# Nanobody variants against a bacterial HEAT repeat protein

Target, a bacterial HEAT repeat domain-containing protein: MSETLRSVLIRRRKSEMVEFMDSHPESFDQAIKLALENEENLSWRATWLVAGVMEKDDQRVRPFIQKIIEVLPDRDDGHQRELLKILLKMELDEDFESLLFDISVTLWEQVRKQSSVRYYAFQGMMKVVEKYPELKNEVLSLAQPHFVNTLSPGVRKGVLKSINELTSQNLS

Starting nanobody (VHH): QLQLVESGGGLVQAGGSMRLSCAASGSISVLIIGWHRQAPGKQRELVAAIGIVRTYYDDSVKGRFTISRDNTKNTVYLQMNSLKVEDTAVYYCARIYVVRNRADYWGQGTQVTVSS

Modelled complex:
């Protein structure tokens, strides 16, 4: 019996969703398209599935990078988190690196946003700073206690590790 | 190739208002656009910038200038209120990068003159 991707996303546990995609790799394009929609509960789960099964710098994702960036600001926290995870796995050109930094700062500055979203936003800033060290001081100014103290303990520990790596670099 | 064209400049008395437009030849929905100005004998300086959601303002214009965008018209606006003589400059729009002092696709500029 053939089960549709939409039925799997609605009805199945996460491990079963991954098994479905392993067995039906031709459904990947449909999963990306659903991930870019804003269907309650469905689009978030499609995004989670894409983020989890995609390869690093997955060429099937590359045509959708601009659309991912365009829709990201208007999505709920869990959906935003998974869209960020997709972008973090991609190699980006300077245009998209600039946009990733802008979006990442925007989400990070929202001190009441879910810690998991803020974590991946901070990793977005770190990805860009690694290539453009002149942004180091801007990221350090965003690492002040006001921004960090609202994080859950586990996320805060991970962010502080990244901050320590940034401050210990001799990139002058 | 992206082209940006400024318009809306002119002569205005101090305390007055003026709105500049930056019209693009193509989509600006995923671009970061900045307004810069250059007064006589001075270096070009970034005045305001607008990304997808984030705006930036130089301290000298905060509270007086508002940058906005209309993606359906491929246009970025700079609303300038409470103008001062010190705001006299040629105003340029450009696409800016994450390092904000890097910019390209400069327009030809529009003159803003604030008289006392």
């Amino acid at each position: 019996m053939s089960e549709t991707l939409r039925s799997v996303l609605i009805r199945r546990r996460k491990s079963e969703m991954v098994e479905f995609m392993d067995s039906h790799p031709e459904s990947f394009d449909q999963a990306i398209k659903l991930a870019l929609e804003n269907e309650e509960n469905l689009s978030w789960r499609a995004t989670w599935l894409v983020a989890g099964v995609m390869e690093k710098d997955d060429q099937r994702v590359r045509p959708f990078i601009q659309k991912i960036i365009e829709v990201l600001p208007d999505r709920d926290d869990g959906h935003q988190r998974e869209l960020l995870k997709i972008l973090l796995k991609m190699e980006l050109d300077e245009d998209f690196e600039s946009l990733l930094f802008d979006i990442s700062v925007t989400l990070w500055e929202q001190v009441r946003k879910q810690s998991s979203v803020r974590y991946y936003a901070f990793q977005g800033m770190m990805k860009v700073v690694e290539k453009y060290p002149e942004l180091k001081n801007e990221v350090l100014s965003l690492a002040q206690p006001h921004f960090v103290n609202t994080l859950s303990p586990g996320v805060r520990k991970g962010v502080l590790k990244s901050i320590n790596e940034l401050t210990s670099q001799n990139l002058s | 190739q992206l082209q940006l064209v400024e318009s809306g400049g002119g002569l205005v008395q101090a305390g007055g208002s003026m709105r500049l437009s930056c019209a693009a030849s193509g989509s600006i929905s995923v671009l970061i656009i900045g307004w810069h100005r250059q007064a006589p004998g001075k270096q070009r300086e970034l005045v305001a910038a607008i990304g997808i959601v984030r705006t930036y303002y130089d301290d000298s214009v905060k509270g007086r200038f508002t940058i906005s965008r209309d993606n359906t018209k491929n246009t970025v606006y700079l609303q300038m209120n409470s103008l001062k003589v010190e705001d006299t400059a040629v105003y340029y729009c450009a696409r800016i990068y994450v390092v904000r002092n890097r910019a390209d696709y400069w327009g030809q500029g529009t003159q803003v003159t604030v008289s006392s």

The site is mostly helical. It mixes acidic target residues, including Glu70, Glu94, Asp95, Asp102 and Glu109, with nonpolar ones such as Leu99, Phe101, Val128 and Leu135, while loops supply Pro73 and Tyr132. Numbering is sequential along each chain and follows no antibody scheme.

Each step alters the parent sequence, meaning the best design so far. All structures and binding effects are model predictions, and experiments might show otherwise.

## Step 1

Q: Binder Arg100, in CDR3, has no lasting contact with the target. What does Arg100Lys do?

A: The calculation is about indifferent, and the parent sequence stays. Lysine forms no lasting contact either and keeps the positive charge, which probably explains the tie.

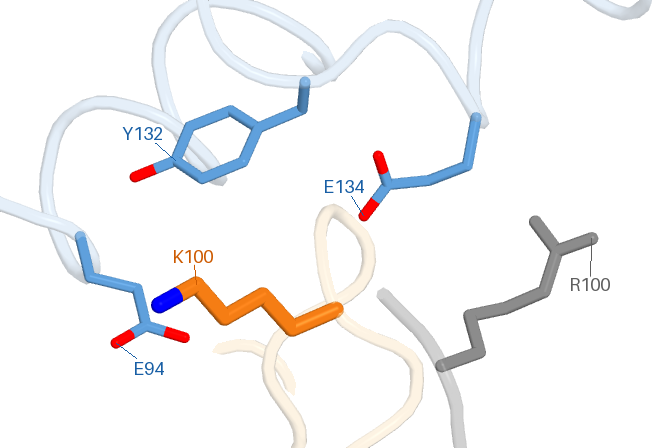
Arg100Lys near target Glu94, Tyr132 and Glu134, with the old binder laid onto the new pose (old side chain gray, new orange, target residues blue). The close-ups each come from a single predicted structure, whose polar contacts are dashed; the discussion ignores those that don't recur across predictions.

## Step 2

Q: Ile52 in CDR2 rests against target Leu99 and Ile103, and its backbone hydrogen-bonds to target Asp102. How does Ile52Pro fare?

A: It is disfavored by the calculation and dropped. No reliable pose emerges. Proline lacks a backbone NH and restricts the loop's shape, so it may disrupt both the bond and the packing.

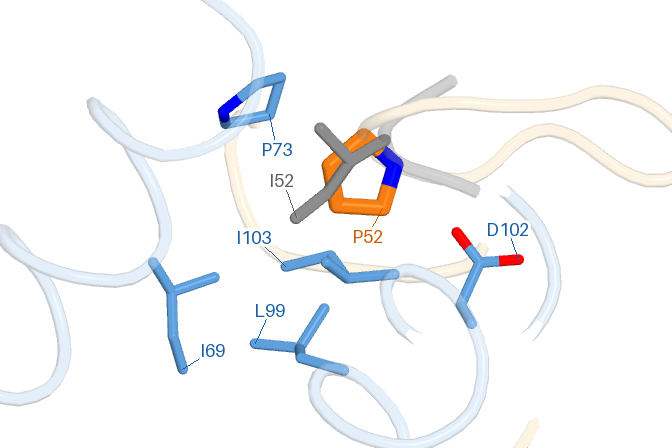
Ile52Pro with target Leu99, Asp102 and Ile103.

## Step 3

Q: Binder Arg102 forms a salt bridge from CDR3 to target Glu94. What follows from Arg102Phe?

A: The calculation disfavors it, so arginine stays. The variant cannot be placed with confidence, plausibly because phenylalanine offers the carboxylate no opposite charge.

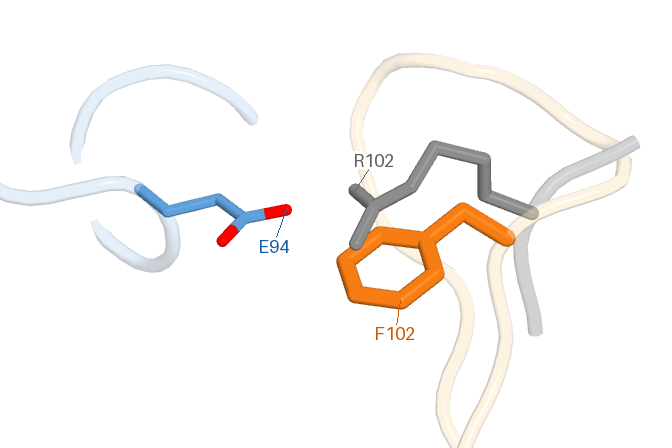
Arg102Phe with target Glu94.

## Step 4

Q: Val30 in CDR1 lies against target Gln66, Glu70 and Leu99. Does Val30Ile matter?

A: It is neither clearly favored nor disfavored, and valine remains. Isoleucine touches the same residues, suggesting that the extra carbon fits but adds little. Elsewhere, binder Arg54 trades a salt bridge with target Glu138 for contact with target Asp102.

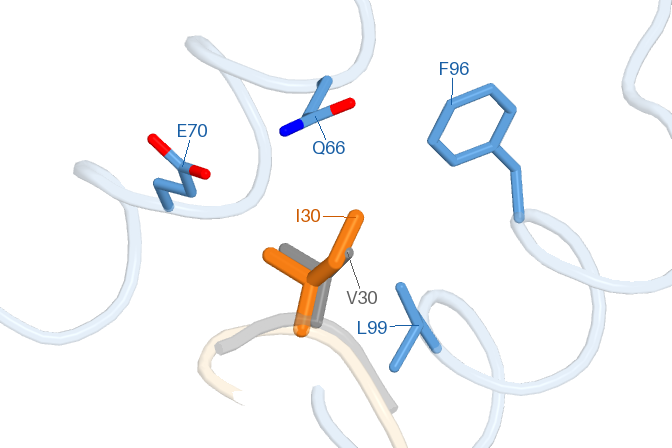
Val30Ile with target Gln66, Glu70 and Leu99.

## Step 5

Q: Binder Arg95, in CDR3, makes a salt bridge with target Asp95. What happens with Arg95Asn?

A: The change is favored by the calculation and enters the parent sequence. Asparagine has no persistent target contact, while binder Arg54 gains contact with target Thr106 and loses its bridge to target Glu138. These contacts do not explain the improvement.

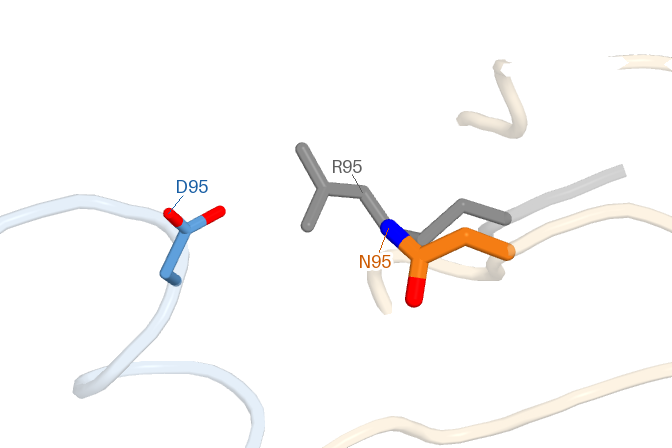
Arg95Asn with target Asp95.

## Step 6

Q: Tyr97 in CDR3 now leans on target Glu94 and Asp95, hydrogen-bonding to the latter. How does Tyr97Asn compare?

A: The calculation favors it, and it is carried forward. Asparagine keeps the bond to target Asp95, although target Ser98 loses its contact with binder Ile32 and its bond to the backbone of binder Val99. A compact, neutral amide may suit this acidic spot better than a ring.

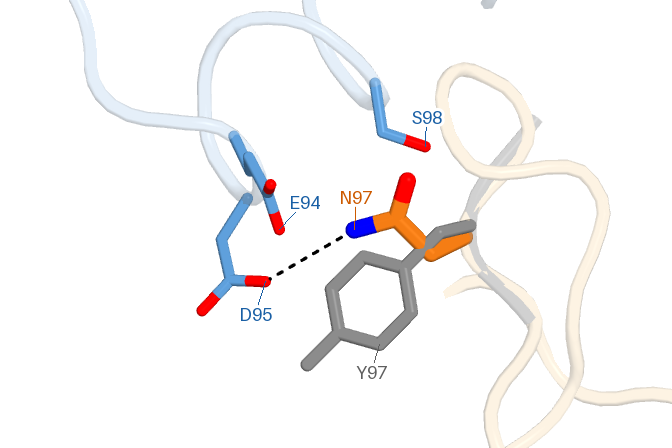
Tyr97Asn with target Glu94, Asp95 and Ser98.

## Step 7

Q: Gly51 in CDR2 only grazes target Asp102. What does Gly51Lys bring?

A: It is strongly disfavored, so glycine stays. No dependable pose is found. Despite the attractive charge pairing, there is probably too little room for a side chain, or the loop needs glycine's flexibility.

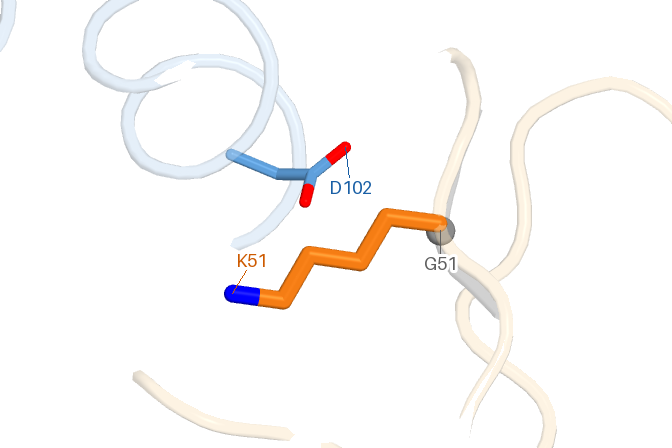
Gly51Lys near target Asp102, with the variant laid onto the earlier design's pose.

## Step 8

Q: Binder Asn95 has no regular target partner, while binder Arg100 now lies against target Glu94 in a salt bridge. What do Asn95Tyr and Arg100Lys do together?

A: The pair is favored by the calculation, and both join the parent sequence. Binder Tyr95 hydrogen-bonds to target Asp95, Lys100 keeps the arginine's contacts and adds target Tyr132, and binder Val99 reaches target Val128.

Arg100Lys alone made little difference in step 1, which hints that the tyrosine matters. That parent sequence held position 100 differently, however, so the credit remains uncertain.

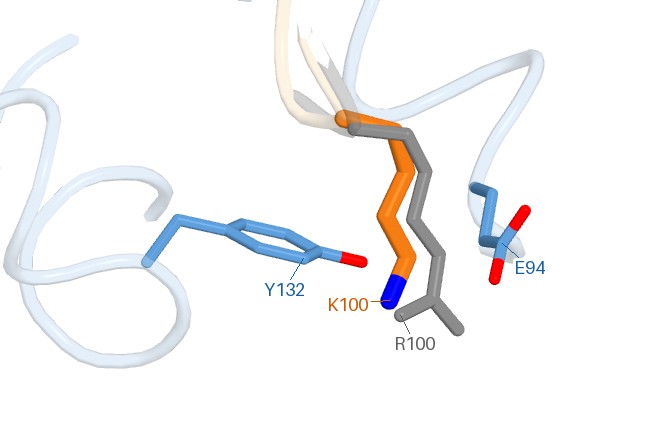
Arg100Lys with target Glu94 and Tyr132.

## Step 9

Q: Val99 in CDR3 nestles among target Glu97, Ser98, Val128, Tyr132 and Leu135. What is the effect of Val99Tyr?

A: The calculation disfavors it heavily, and valine is retained. The variant's placement is uncertain. A partly nonpolar hollow that fits valine is likely too tight for a phenol ring.

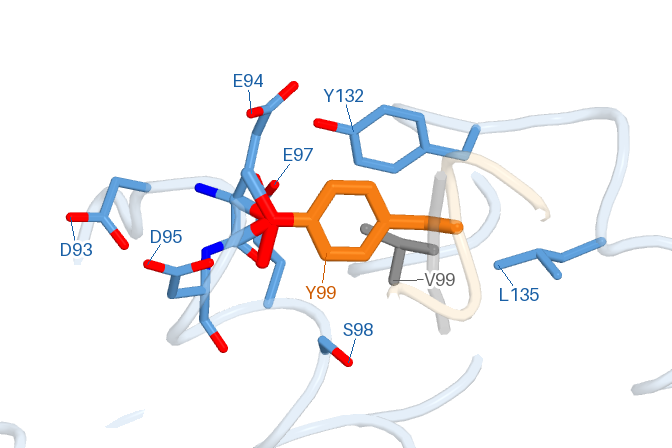
Val99Tyr with target Glu97, Ser98, Tyr132 and Leu135.

## Step 10

Q: Binder Asn97 now hydrogen-bonds to the backbone of target Glu94. How does Asn97Ser fare?

A: It is disfavored and set aside. Serine still bonds to target Glu94, and the backbone of binder Val99 gains a bond to target Ser98. But binder Arg54, Val98 and Val99 lose contact with target Thr106, Phe101 and Val128, respectively. The shorter side chain may shift the binder at the expense of packing.

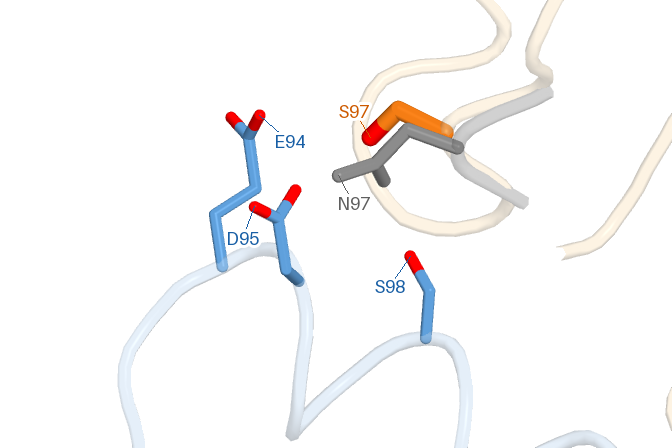
Asn97Ser with target Glu94, Asp95 and Ser98.

## Step 11

Q: Binder Gly51 sits just within reach of target Asp102. What comes of Gly51Asn?

A: This change is strongly disfavored and is not kept. Asparagine touches and hydrogen-bonds to target Asp102, and binder Asn97 gains a bond to target Glu94. However, binder Ile52 gives up target Leu99 and its backbone bond to Asp102 for contact with target Glu70 and Pro73, while binder Ser29 loses its bond to Glu70. The added side chain seems to displace its neighbors.

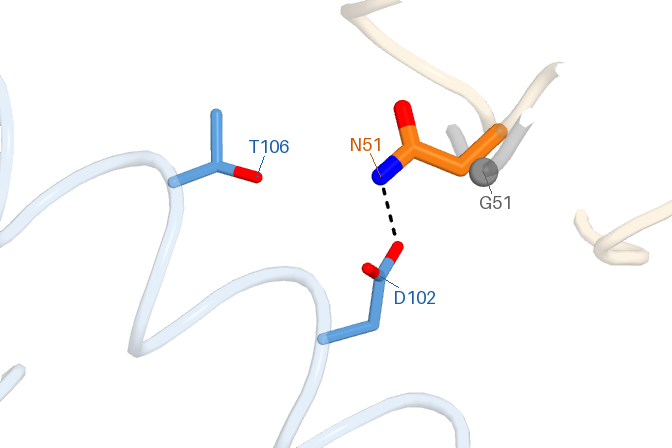
Gly51Asn with target Asp102 and Thr106.

## Step 12

Q: Asn97Asp replaces the binder amide that bonds to the backbone of target Glu94. What results?

A: The calculation disfavors it by a wide margin, leaving asparagine in place. There is no trustworthy pose. Aspartate has nearly the same shape, but its side chain cannot donate a hydrogen bond and is probably repelled by target Glu94 and Asp95.

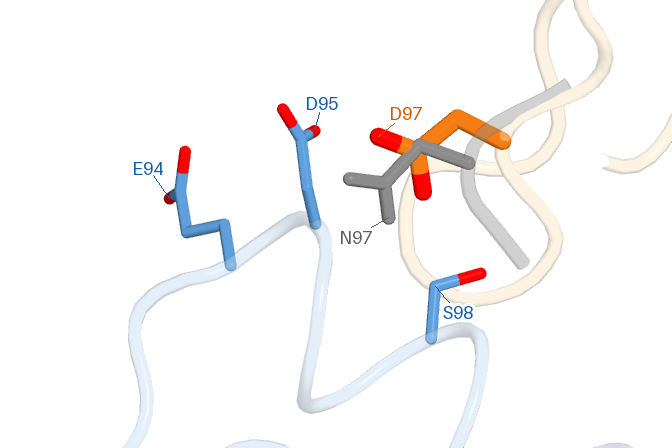
Asn97Asp with target Glu94, Asp95 and Ser98.

## Step 13

Q: Arg54 in CDR2 lies along target Val105 and Thr106 and forms a salt bridge with Glu109, while binder Asn97 bonds to the target's Glu94 backbone. What about Arg54Tyr with Asn97Thr?

A: Together they are strongly disfavored, and neither is kept. The complex cannot be modelled reliably. Losing the charge, the amide or both could be responsible.

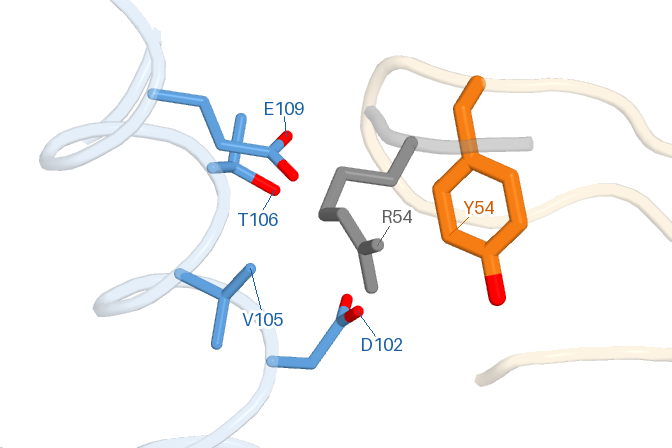
Arg54Tyr with target Val105, Thr106 and Glu109.

## Step 14

Q: Binder Val30 currently touches target Gln66 and Glu70. How does Val30Ser compare?

A: Serine is disfavored by the calculation, so valine stays. Only the contact with target Gln66 survives. Since isoleucine is tolerated, this position probably needs some nonpolar bulk.

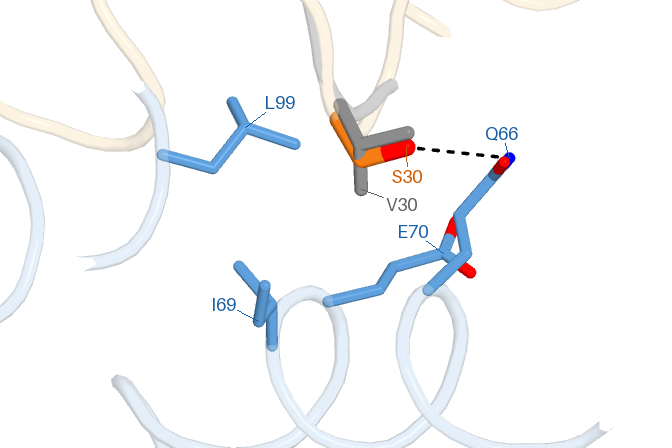
Val30Ser with target Gln66, Glu70 and Leu99.

## Step 15

Q: Binder Tyr95 bonds to target Asp95, and binder Val99 fills the hollow around target Val128, Tyr132 and Leu135. What do Tyr95Glu and Val99Ala do?

A: The calculation strongly disfavors the pair, and the parent sequence stands. Glutamate finds no stable partner, and alanine reaches only target Ser98 and Tyr132. Charge repulsion and an underfilled hollow are both plausible, but their shares cannot be separated.

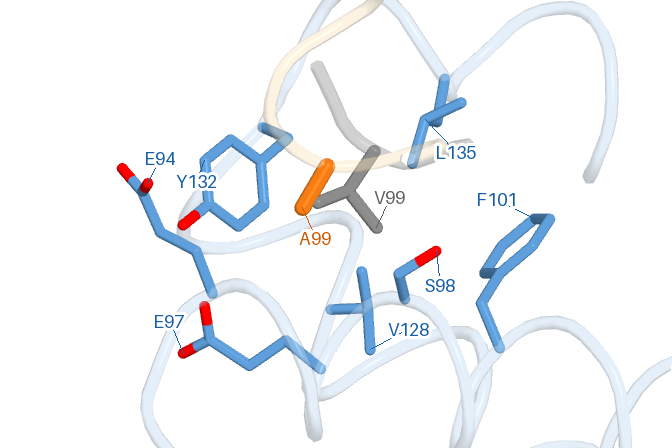
Val99Ala with target Ser98, Val128, Tyr132 and Leu135.

## Step 16

Q: Ser29 in CDR1 touches and hydrogen-bonds to target Glu70, and binder Tyr95 bonds to target Asp95. What follows from Ser29Gly plus Tyr95Phe?

A: The combination is heavily disfavored and discarded, with no convincing pose. Each change removes a hydroxyl that bonds to an acidic residue, so either or both may account for the decline.

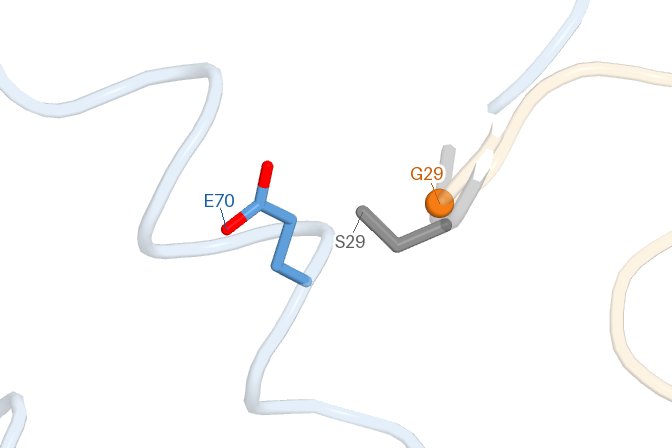
Ser29Gly with target Glu70.

## Step 17

Q: Binder Gly51 brushes target Asp102, and binder Val99 occupies the hollow by target Val128 and Leu135. How do Gly51His and Val99Tyr fare together?

A: They are strongly disfavored, and neither is adopted. No secure placement is predicted. Val99Tyr alone already costs a great deal, and histidine may add crowding at position 51.

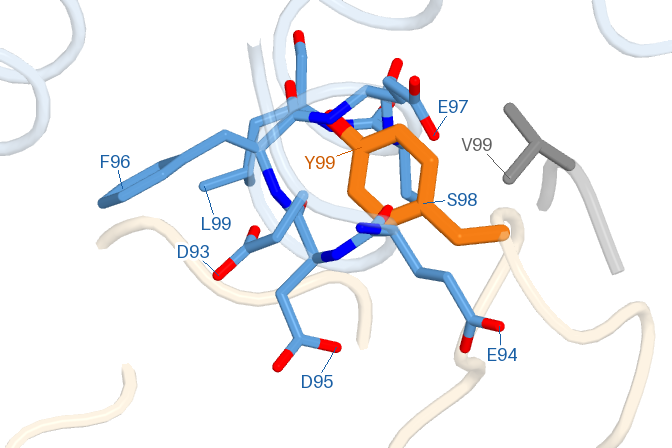
Val99Tyr near target Glu94, Glu97 and Ser98, with the variant laid onto the earlier design's pose.

## Step 18

Q: Binder Ile52 touches target Leu99 and bonds through its backbone to target Asp102. What does Ile52Tyr do?

A: The calculation disfavors it strongly, so isoleucine remains. Tyrosine keeps the backbone bond but moves onto target Pro73 and Thr106 and hydrogen-bonds to target Asp74, while binder Arg54 gains a salt bridge to target Glu138. Binder Ser29 loses its bond to target Glu70, and binder Val30 and Val53 lose target Gln66 and Pro73, respectively. The ring appears to win contacts by unseating other residues.

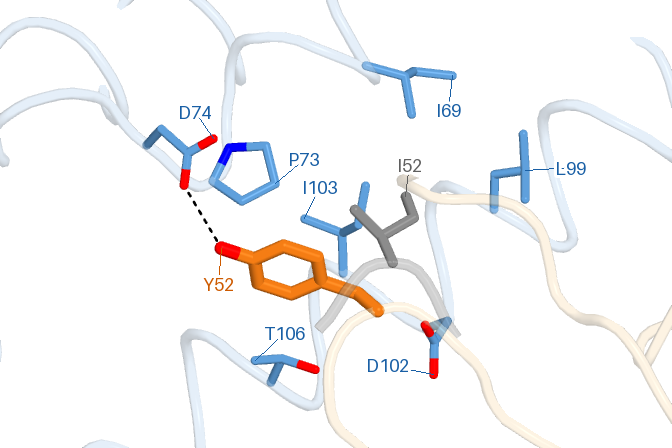
Ile52Tyr with target Pro73, Asp74, Leu99, Asp102 and Thr106.

## The best design and what the target wants

The best-ranked variant comes from step 8. It carries Arg95Tyr, Tyr97Asn and Arg100Lys, is strongly favored over the start, and has a confidently predicted interface.

Its sequence: QLQLVESGGGLVQAGGSMRLSCAASGSISVLIIGWHRQAPGKQRELVAAIGIVRTYYDDSVKGRFTISRDNTKNTVYLQMNSLKVEDTAVYYCAYINVVKNRADYWGQGTQVTVSS

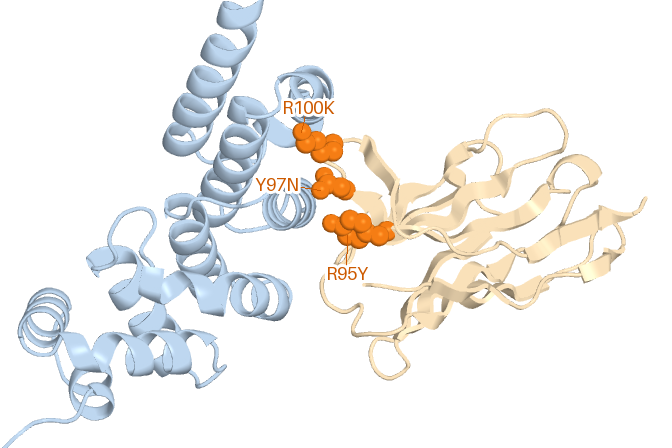
The whole final complex, with the target pale blue, the binder pale orange and side chains that differ from the start as orange spheres.

In CDR3, the predictions favor hydrogen-bond donors and positive charges around target Glu94 and Asp95. Binder Tyr95 and Asn97 supply neutral donors, while Lys100 and Arg102 form salt bridges with target Glu94. Compact nonpolar residues sit between them. Binder Val98 contacts target Phe101 and bonds through its backbone to target Ser98, and binder Val99 fits among target Val128, Tyr132 and Leu135.

In CDR2, they favor glycine at 51 and isoleucine at 52, with its backbone bonded to target Asp102. In CDR1, they favor valine or isoleucine at 30. Binder Ser29, Ile32, Val53 and Arg54 complete the modelled interface, meeting target Glu70, Leu99, Pro73 and Glu109, respectively, though none is varied alone.

The predictions argue against the side chains tried at binder position 51, proline at 52, tyrosine at 52 or 99, serine at 30 or 97, phenylalanine at 102, and a negative charge at 97. An added hydrogen bond or salt bridge is no guarantee of better predicted binding when neighboring residues lose their contacts.